# Fitting an antibody to a viral KTSC domain

How can an antibody cover exposed tyrosines and aliphatic side chains while accommodating the acidic groups among them? A site made largely of strands on a viral KTSC domain-containing protein poses this problem. All structures and outcomes here are a model's predictions, plausible but unverified by experiment.

Target: MNKQEILNEFRKKQYFAFSFQKADGSVRYALGTNDNEYISKYWNPSKEGGYEEPEDVVRYFDVDANAWRSFRVDRFISMEPY

Starting antibody Fv: VH: EVQLQQSGPELVQPGASVKISCKTSGYSSGISIIHWVKQSHGKSLEWIGGIIVKIDLPSYKQSFKDKATLTVDKSSSTAYMELNSLTSEDSAVYYCATIFTPYWGQGTLVTVSA VL: DILLTQSPAILSVSPGERVSFSCRASQSIGKYLHWFQQRINGSPRLLIEYTSHLMSGIPSRFSGSGSGTDFTLTINSVESEDIADYYCQQSNTLPYTFGSGTKLEIK

In silico complex, binder last:
Amino acid sequence: MNKQEILNEFRKKQYFAFSFQKADGSVRYALGTNDNEYISKYWNPSKEGGYEEPEDVVRYFDVDANAWRSFRVDRFISMEPY
Amino acid sequence: EVQLQQSGPELVQPGASVKISCKTSGYSSGISIIHWVKQSHGKSLEWIGGIIVKIDLPSYKQSFKDKATLTVDKSSSTAYMELNSLTSEDSAVYYCATIFTPYWGQGTLVTVSA
Amino acid sequence: DILLTQSPAILSVSPGERVSFSCRASQSIGKYLHWFQQRINGSPRLLIEYTSHLMSGIPSRFSGSGSGTDFTLTINSVESEDIADYYCQQSNTLPYTFGSGTKLEIK
């Protein structure tokens, strides 16, 4: 999947489960969210000013980390169809 | 190596309830969704619903909303499906499964006696 | 709900033959079509996800193709261990639905 396809699928859901390969070769199974009420408990939007997302990276709010995380598009493995 | 171990077979009376367990092992923090699937004898598979384990959020096929209840006990890594008001139409093998990492439990036979 | 129609209900072939399983969806499901194998007394086993992606550990004689509403699972040289029921499943739209299955028999 390319970056736009991944983003489109993530935006269809309030919570989305997926997997990607980390730099060390291991697989991360992640749960992300678009729920602003959940995100606001852990992150202040004013602190993100000036961030520019690289074209080959997808950024998501990780429910396990309670923080923004990212992965490389070319390391994306799959998304739960749920 | 991930394993989904289901509770044993159930022989029950019409009108009763049954609670099937699905214990996960060998999977550190990676199981996000447990799905439940019904297979009646000689028939295809039917998706009942799924539960997002980390936030205890179930979703159901409409026809199962009043039949099934999905829960999870995070401390024991065990998902549950309760089936209520059983009839002979509920006699089937029930599976728990993960889709991304395609592990299926061994199935739980539920037999509702006439 | 999206109906998946599998045909034929039974395939009977000799060892080494090429066989194809058909799955047709009642509306477009893009590439969100997956194939499962279920041997007698066994649990379903995912063979192919997203139309054509062969799962790790599945023999290369299995392949998948199609898009939209018409999908095919192919075994290019059937072996005796391939005796099983085969199901397609869509994940484009909730509720997820399965096809009625095709039984593979070896002569």

Numbering is sequential along each chain, and residues without a heavy-chain or light-chain label are the target's. Each mutant is built from and compared with the reference, the best design so far.

## Heavy-chain S59V

The starting design has no reliable pose, so this CDR-H2 serine has no known partner. Could valine boost binding?

No, predicted binding falls. The pose stays uncertain, leaving no contacts to explain why.

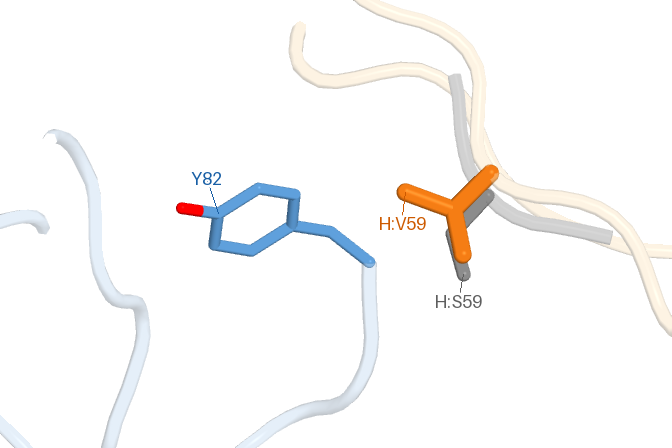
Heavy-chain S59V near Tyr82, with the old binder overlaid on the new pose, the old side chain gray, the new orange and the target blue. The close-ups each come from a single predicted structure, whose polar contacts are dashed; the text follows the consensus of the predictions, so the two can differ.

## Heavy-chain F100M+P102I and light-chain N92D

What do these CDR3 swaps, at positions without established contacts, do to affinity?

They raise predicted affinity, and this mutant becomes the reference. A defined pose emerges: heavy-chain Met100 lies against Phe18, Tyr29, Met79 and Glu80, heavy-chain Ile102 meets Tyr29, and light-chain Asp92 grazes Pro81. Flexible methionine may fit the strands better than a rigid ring, though no swap is tested alone.

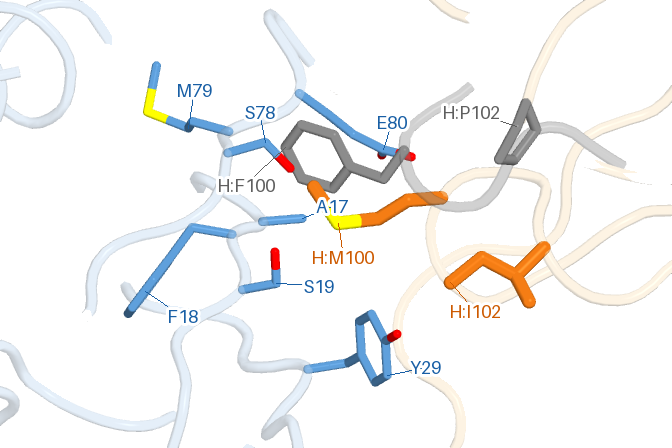
Heavy-chain F100M+P102I with Phe18, Tyr29, Met79 and Glu80.

## Heavy-chain S59G

This serine now rests against Tyr82. Does glycine affect binding?

It seems to: predicted binding weakens, and the pose becomes uncertain. Since valine also loses, serine's small, polar side chain may suit this spot.

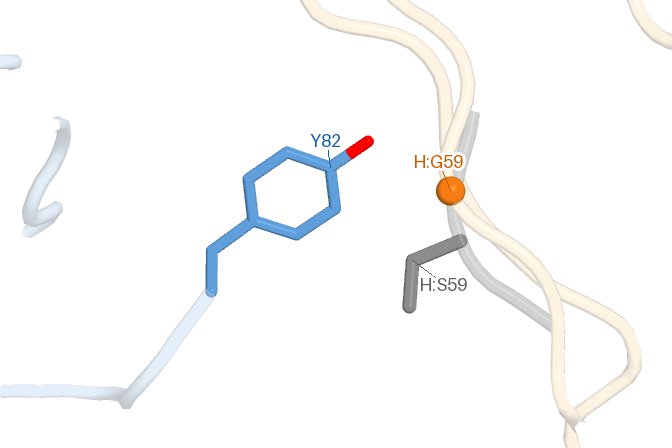
Heavy-chain S59G near Tyr82.

## Heavy-chain I52Q

This CDR-H2 isoleucine touches Tyr15 and Tyr82. If it became glutamine, which way would binding move?

Sharply downward, the model predicts, and no dependable pose remains. A polar amide is probably a poor substitute for hydrocarbon against these rings.

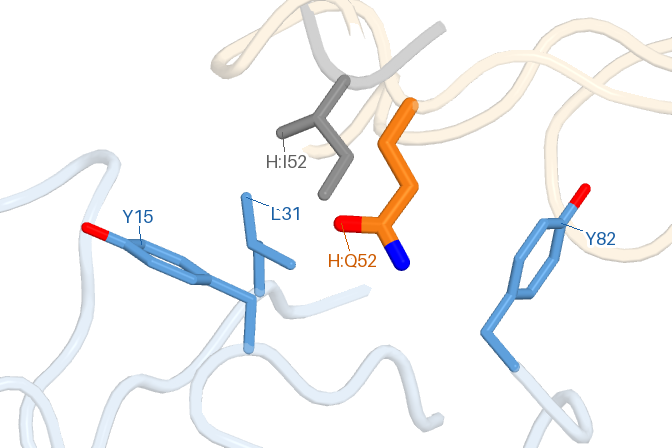
Heavy-chain I52Q with Tyr15, Leu31 and Tyr82.

## Light-chain E49N+Y96R

The framework glutamate skims Ser19, Ile77 and Ser78, while the CDR-L3 tyrosine hydrogen-bonds to Glu80 and touches Pro81. Does the double mutant hold on more tightly?

Yes, its predicted grip is far tighter, and it becomes the reference. Light-chain Arg96 forms a salt bridge with Glu80, and light-chain Asn49 hydrogen-bonds to Ser78. Heavy-chain Ile52 and Ile99 also reach Leu31. Charge pairing plausibly helps, but both swaps may contribute.

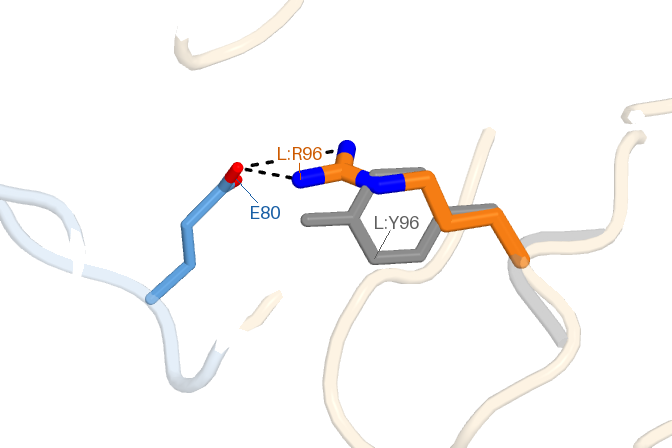
Light-chain Y96R near Glu80, with the old binder overlaid on the new pose.

## Light-chain N49L+Y50K

The asparagine hydrogen-bonds to Ser78, and the CDR-L2 tyrosine covers Met1, Ser78 and Met79. Could these swaps strengthen binding?

No, they are expected to reduce it. Leucine touches Ile77 and Ser78, while lysine meets Ser78 and bonds to the Ile77 backbone. These contacts apparently cannot repay the lost hydrogen bond and aromatic surface.

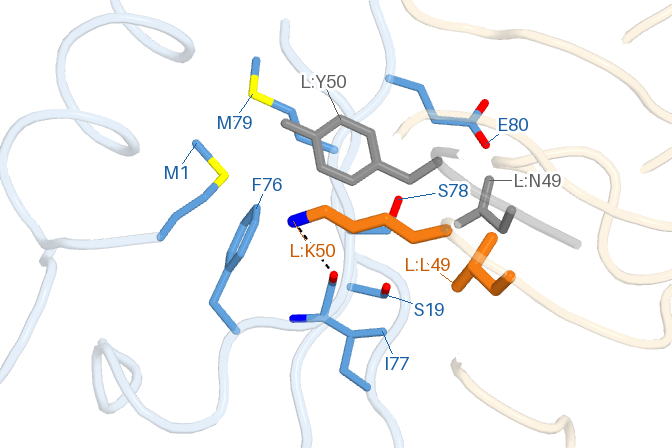
Light-chain N49L+Y50K with Met1, Ile77, Ser78 and Met79.

## Heavy-chain M100S+I102L and light-chain R96K

The methionine spans Ala17, Phe18 and Ser78 through Glu80, the isoleucine touches Tyr29, and the arginine pairs with Glu80. What do the swaps do to affinity?

They greatly lower computed affinity. Serine reaches only Tyr29 and Glu80, leucine keeps Tyr29, and lysine trades the salt bridge for Tyr82 and the Pro81 backbone. Lost packing and lost charge pairing may both matter.

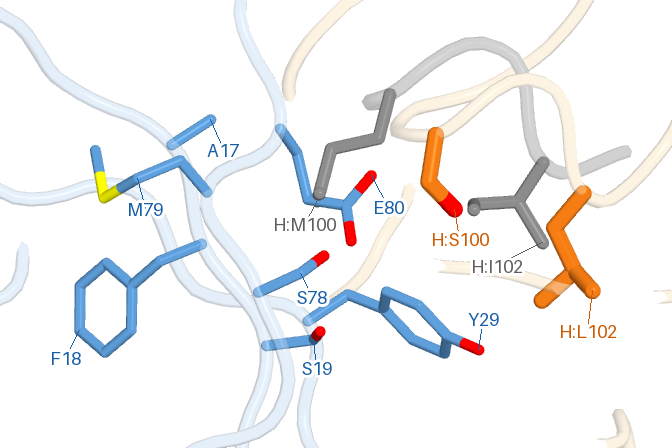
Heavy-chain M100S+I102L with Ala17, Phe18, Tyr29 and Glu80.

## Light-chain S91G

This CDR-L3 serine sits against Glu80 and hydrogen-bonds to it. Does removing its side chain affect binding?

It seems to: predicted binding improves, and the swap joins the reference. Glycine only brushes Glu80 and Pro81, but light-chain Arg96 gains a hydrogen bond to the Pro81 backbone. Extra room or flexibility may let the arginine settle better.

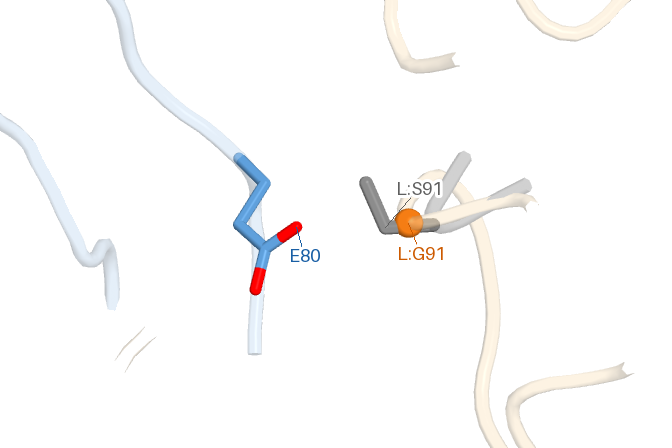
Light-chain S91G near Glu80.

## Light-chain N49E+G91S+D92N

The asparagine bonds to Ser78, the glycine skims Glu80 and Pro81, and the aspartate grazes Lys13 and Pro81. If the starting residues returned, where would binding go?

Steeply downward, by prediction. Glutamate hydrogen-bonds to Ser19 and Ser78, and the other two make only glancing contact, while the heavy chain loses contacts with Leu31, Asp64 and Tyr82. Light-chain Arg96 remains, so its surroundings appear to matter too.

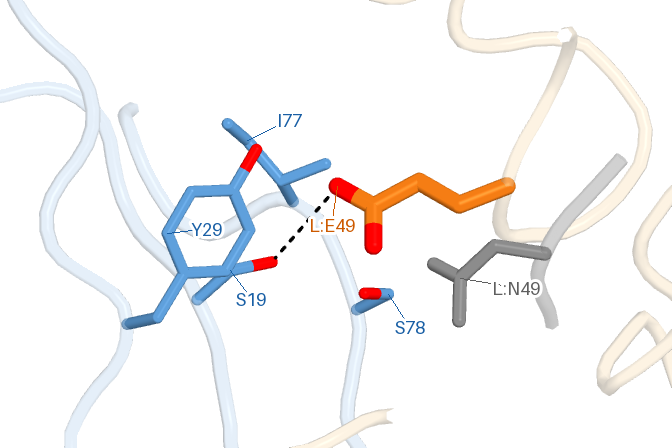
Light-chain N49E with Ser19, Tyr29, Ile77 and Ser78.

## Heavy-chain S32D+K54L+L57V

The CDR-H1 serine touches Leu31 and hydrogen-bonds to Asp64. In CDR-H2, the lysine lies along Val63 and bonds to the Asp64 backbone, and the leucine meets Tyr15. Does this mutant grip more tightly?

Seemingly not; its modelled grip loosens. Aspartate brings negative charge close to Asp64, the new leucine touches Asp64 without bonding, and valine finds no steady partner. Repulsion and lost contacts probably share the blame.

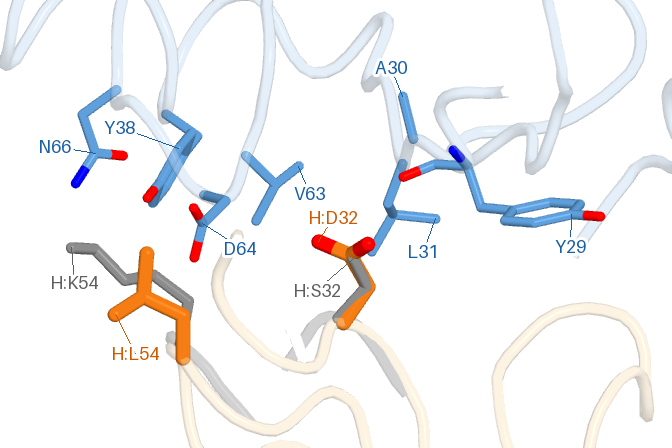
Heavy-chain S32D+K54L with Leu31, Val63 and Asp64.

## Heavy-chain S32N and light-chain Y32K+L94W

The serine bonds to Asp64, and the leucine touches Tyr82. The CDR-L1 tyrosine bonds to Glu9 and covers Met79 through Pro81. Could these swaps boost affinity?

No, predicted affinity drops sharply. Asparagine loses the Asp64 bond, and tryptophan makes no lasting contact. Lysine forms a salt bridge with Glu9 but sits near Lys12, whose like charge may compound the loss of the ring's packing.

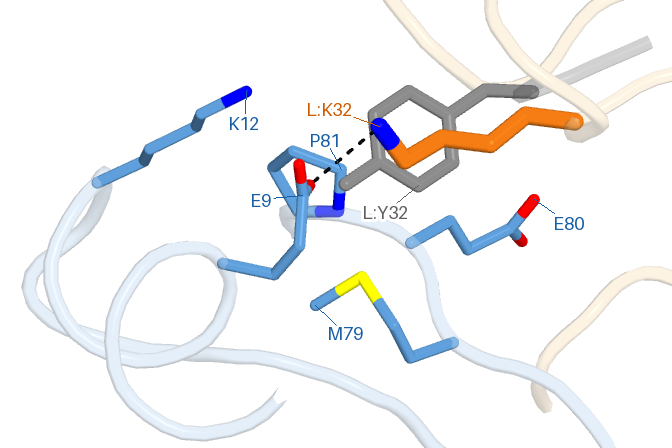
Light-chain Y32K with Glu9, Lys12 and Met79 through Pro81.

## Heavy-chain I99E and light-chain R96L

The CDR-H3 isoleucine contacts Ala17 and Leu31, while the arginine holds Glu80 and the Pro81 backbone. What does replacing both do to affinity?

It lowers predicted affinity substantially. Glutamate merely grazes Tyr29 and Glu80, and leucine rests on Pro81. The likely costs are a broken salt bridge and an acid where nonpolar packing was.

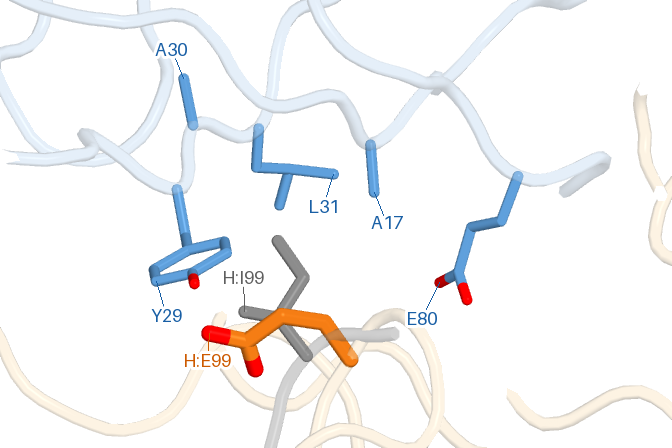
Heavy-chain I99E with Ala17, Tyr29, Leu31 and Glu80.

## Heavy-chain I99W and light-chain L94Y

The isoleucine meets Ala17 and Leu31, and the leucine meets Tyr82. Do aromatic replacements affect binding?

They seem to: computed binding weakens greatly. Tryptophan lies against Tyr29, tyrosine only brushes Lys13 and Tyr82, and the pose shifts. The rings may be too bulky for the original fit.

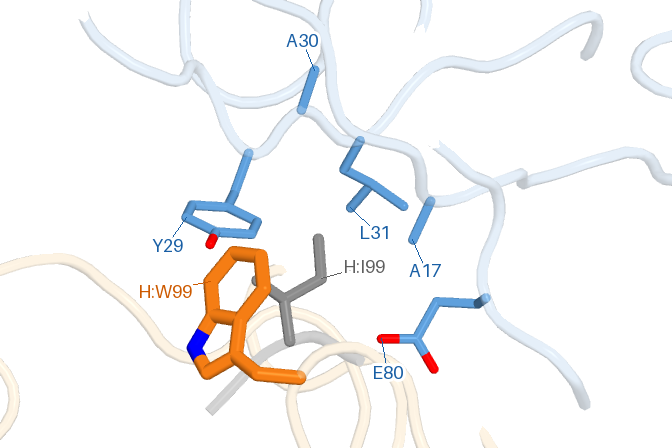
Heavy-chain I99W with Ala17, Tyr29, Leu31 and Glu80.

## Heavy-chain S29H

This CDR-H1 serine lightly touches Arg28, Tyr29 and Asp64. With histidine here, which way would binding move?

Probably nowhere; predicted binding stays about level, and the reference is unchanged. Histidine leans on Arg28 and hydrogen-bonds to it, perhaps too peripherally to matter.

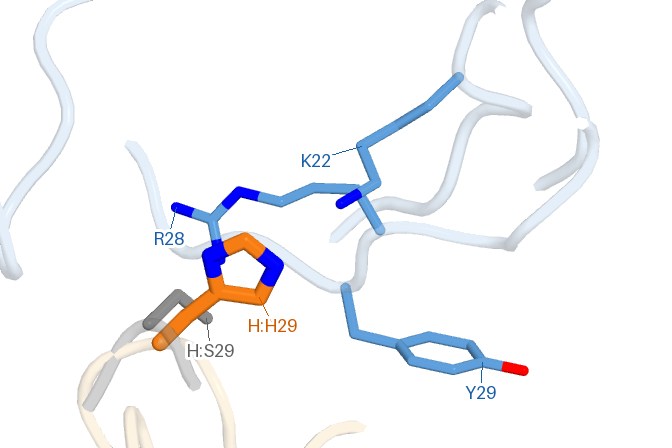
Heavy-chain S29H with Lys22, Arg28 and Tyr29.

## Heavy-chain L57E and light-chain R96F

The leucine touches Tyr15, and the arginine engages Glu80 and Pro81. Does this mutant hold on more tightly?

Seemingly not; its predicted grip is far looser. Glutamate leaves Tyr15 and scarcely reaches Tyr82. Phenylalanine covers Glu80 and Pro81 but offers neither charge nor a hydrogen bond, which probably contributes to the loss.

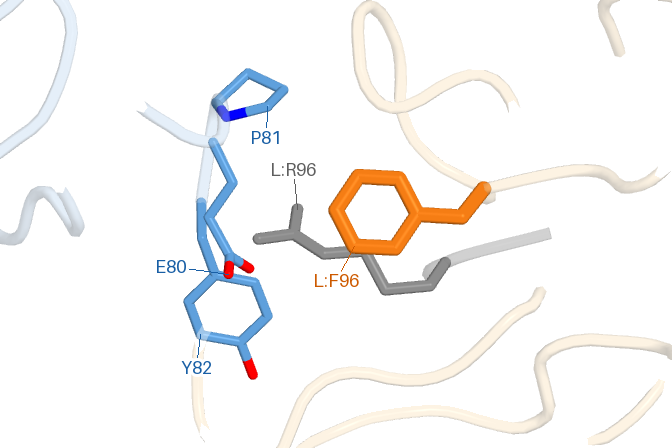
Light-chain R96F with Glu80, Pro81 and Tyr82.

## What does this target want from a binder?

The best design carries heavy-chain F100M+P102I and light-chain E49N+S91G+N92D+Y96R. It has a confidently modelled interface and is predicted to bind far better than the start.

Final design: VH: EVQLQQSGPELVQPGASVKISCKTSGYSSGISIIHWVKQSHGKSLEWIGGIIVKIDLPSYKQSFKDKATLTVDKSSSTAYMELNSLTSEDSAVYYCATIMTIYWGQGTLVTVSA VL: DILLTQSPAILSVSPGERVSFSCRASQSIGKYLHWFQQRINGSPRLLINYTSHLMSGIPSRFSGSGSGTDFTLTINSVESEDIADYYCQQGDTLPRTFGSGTKLEIK

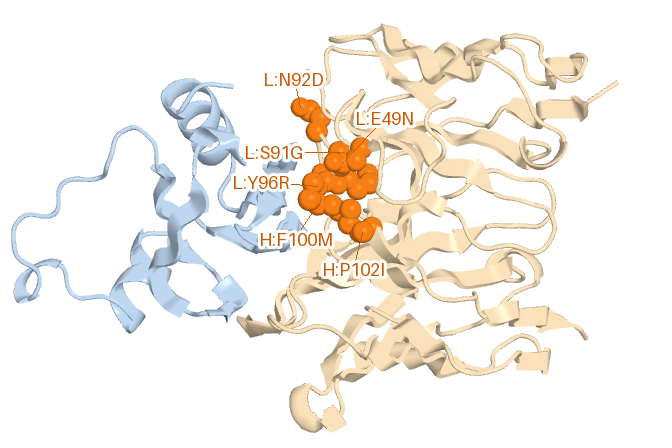
The final complex, with the target pale blue, the binder pale orange and side chains changed from the start as orange spheres.

The predictions favor medium-sized nonpolar side chains over the strands: heavy-chain Ile52 against Tyr15, Leu31 and Tyr82, heavy-chain Ile99 against Ala17 and Leu31, heavy-chain Met100 across Phe18 and Met79, and heavy-chain Ile102 against Tyr29.

They also favor light-chain Arg96 paired with Glu80, with light-chain Gly91 nearby, and the rings of light-chain Tyr32 and Tyr50 around Met79. Neutral hydrogen-bond partners suit Ser78 (light-chain Asn49) and Asp64 (heavy-chain Ser32). Many of these preferences are inferred from combined swaps.

The predictions disfavor polar replacements at the nonpolar contacts, an acid beside Asp64, bulky rings together at heavy-chain 99 and light-chain 94, and valine or glycine in place of heavy-chain Ser59. Every mutant that replaces light-chain Arg96, even with lysine, is predicted to bind far worse, though each carries other swaps too.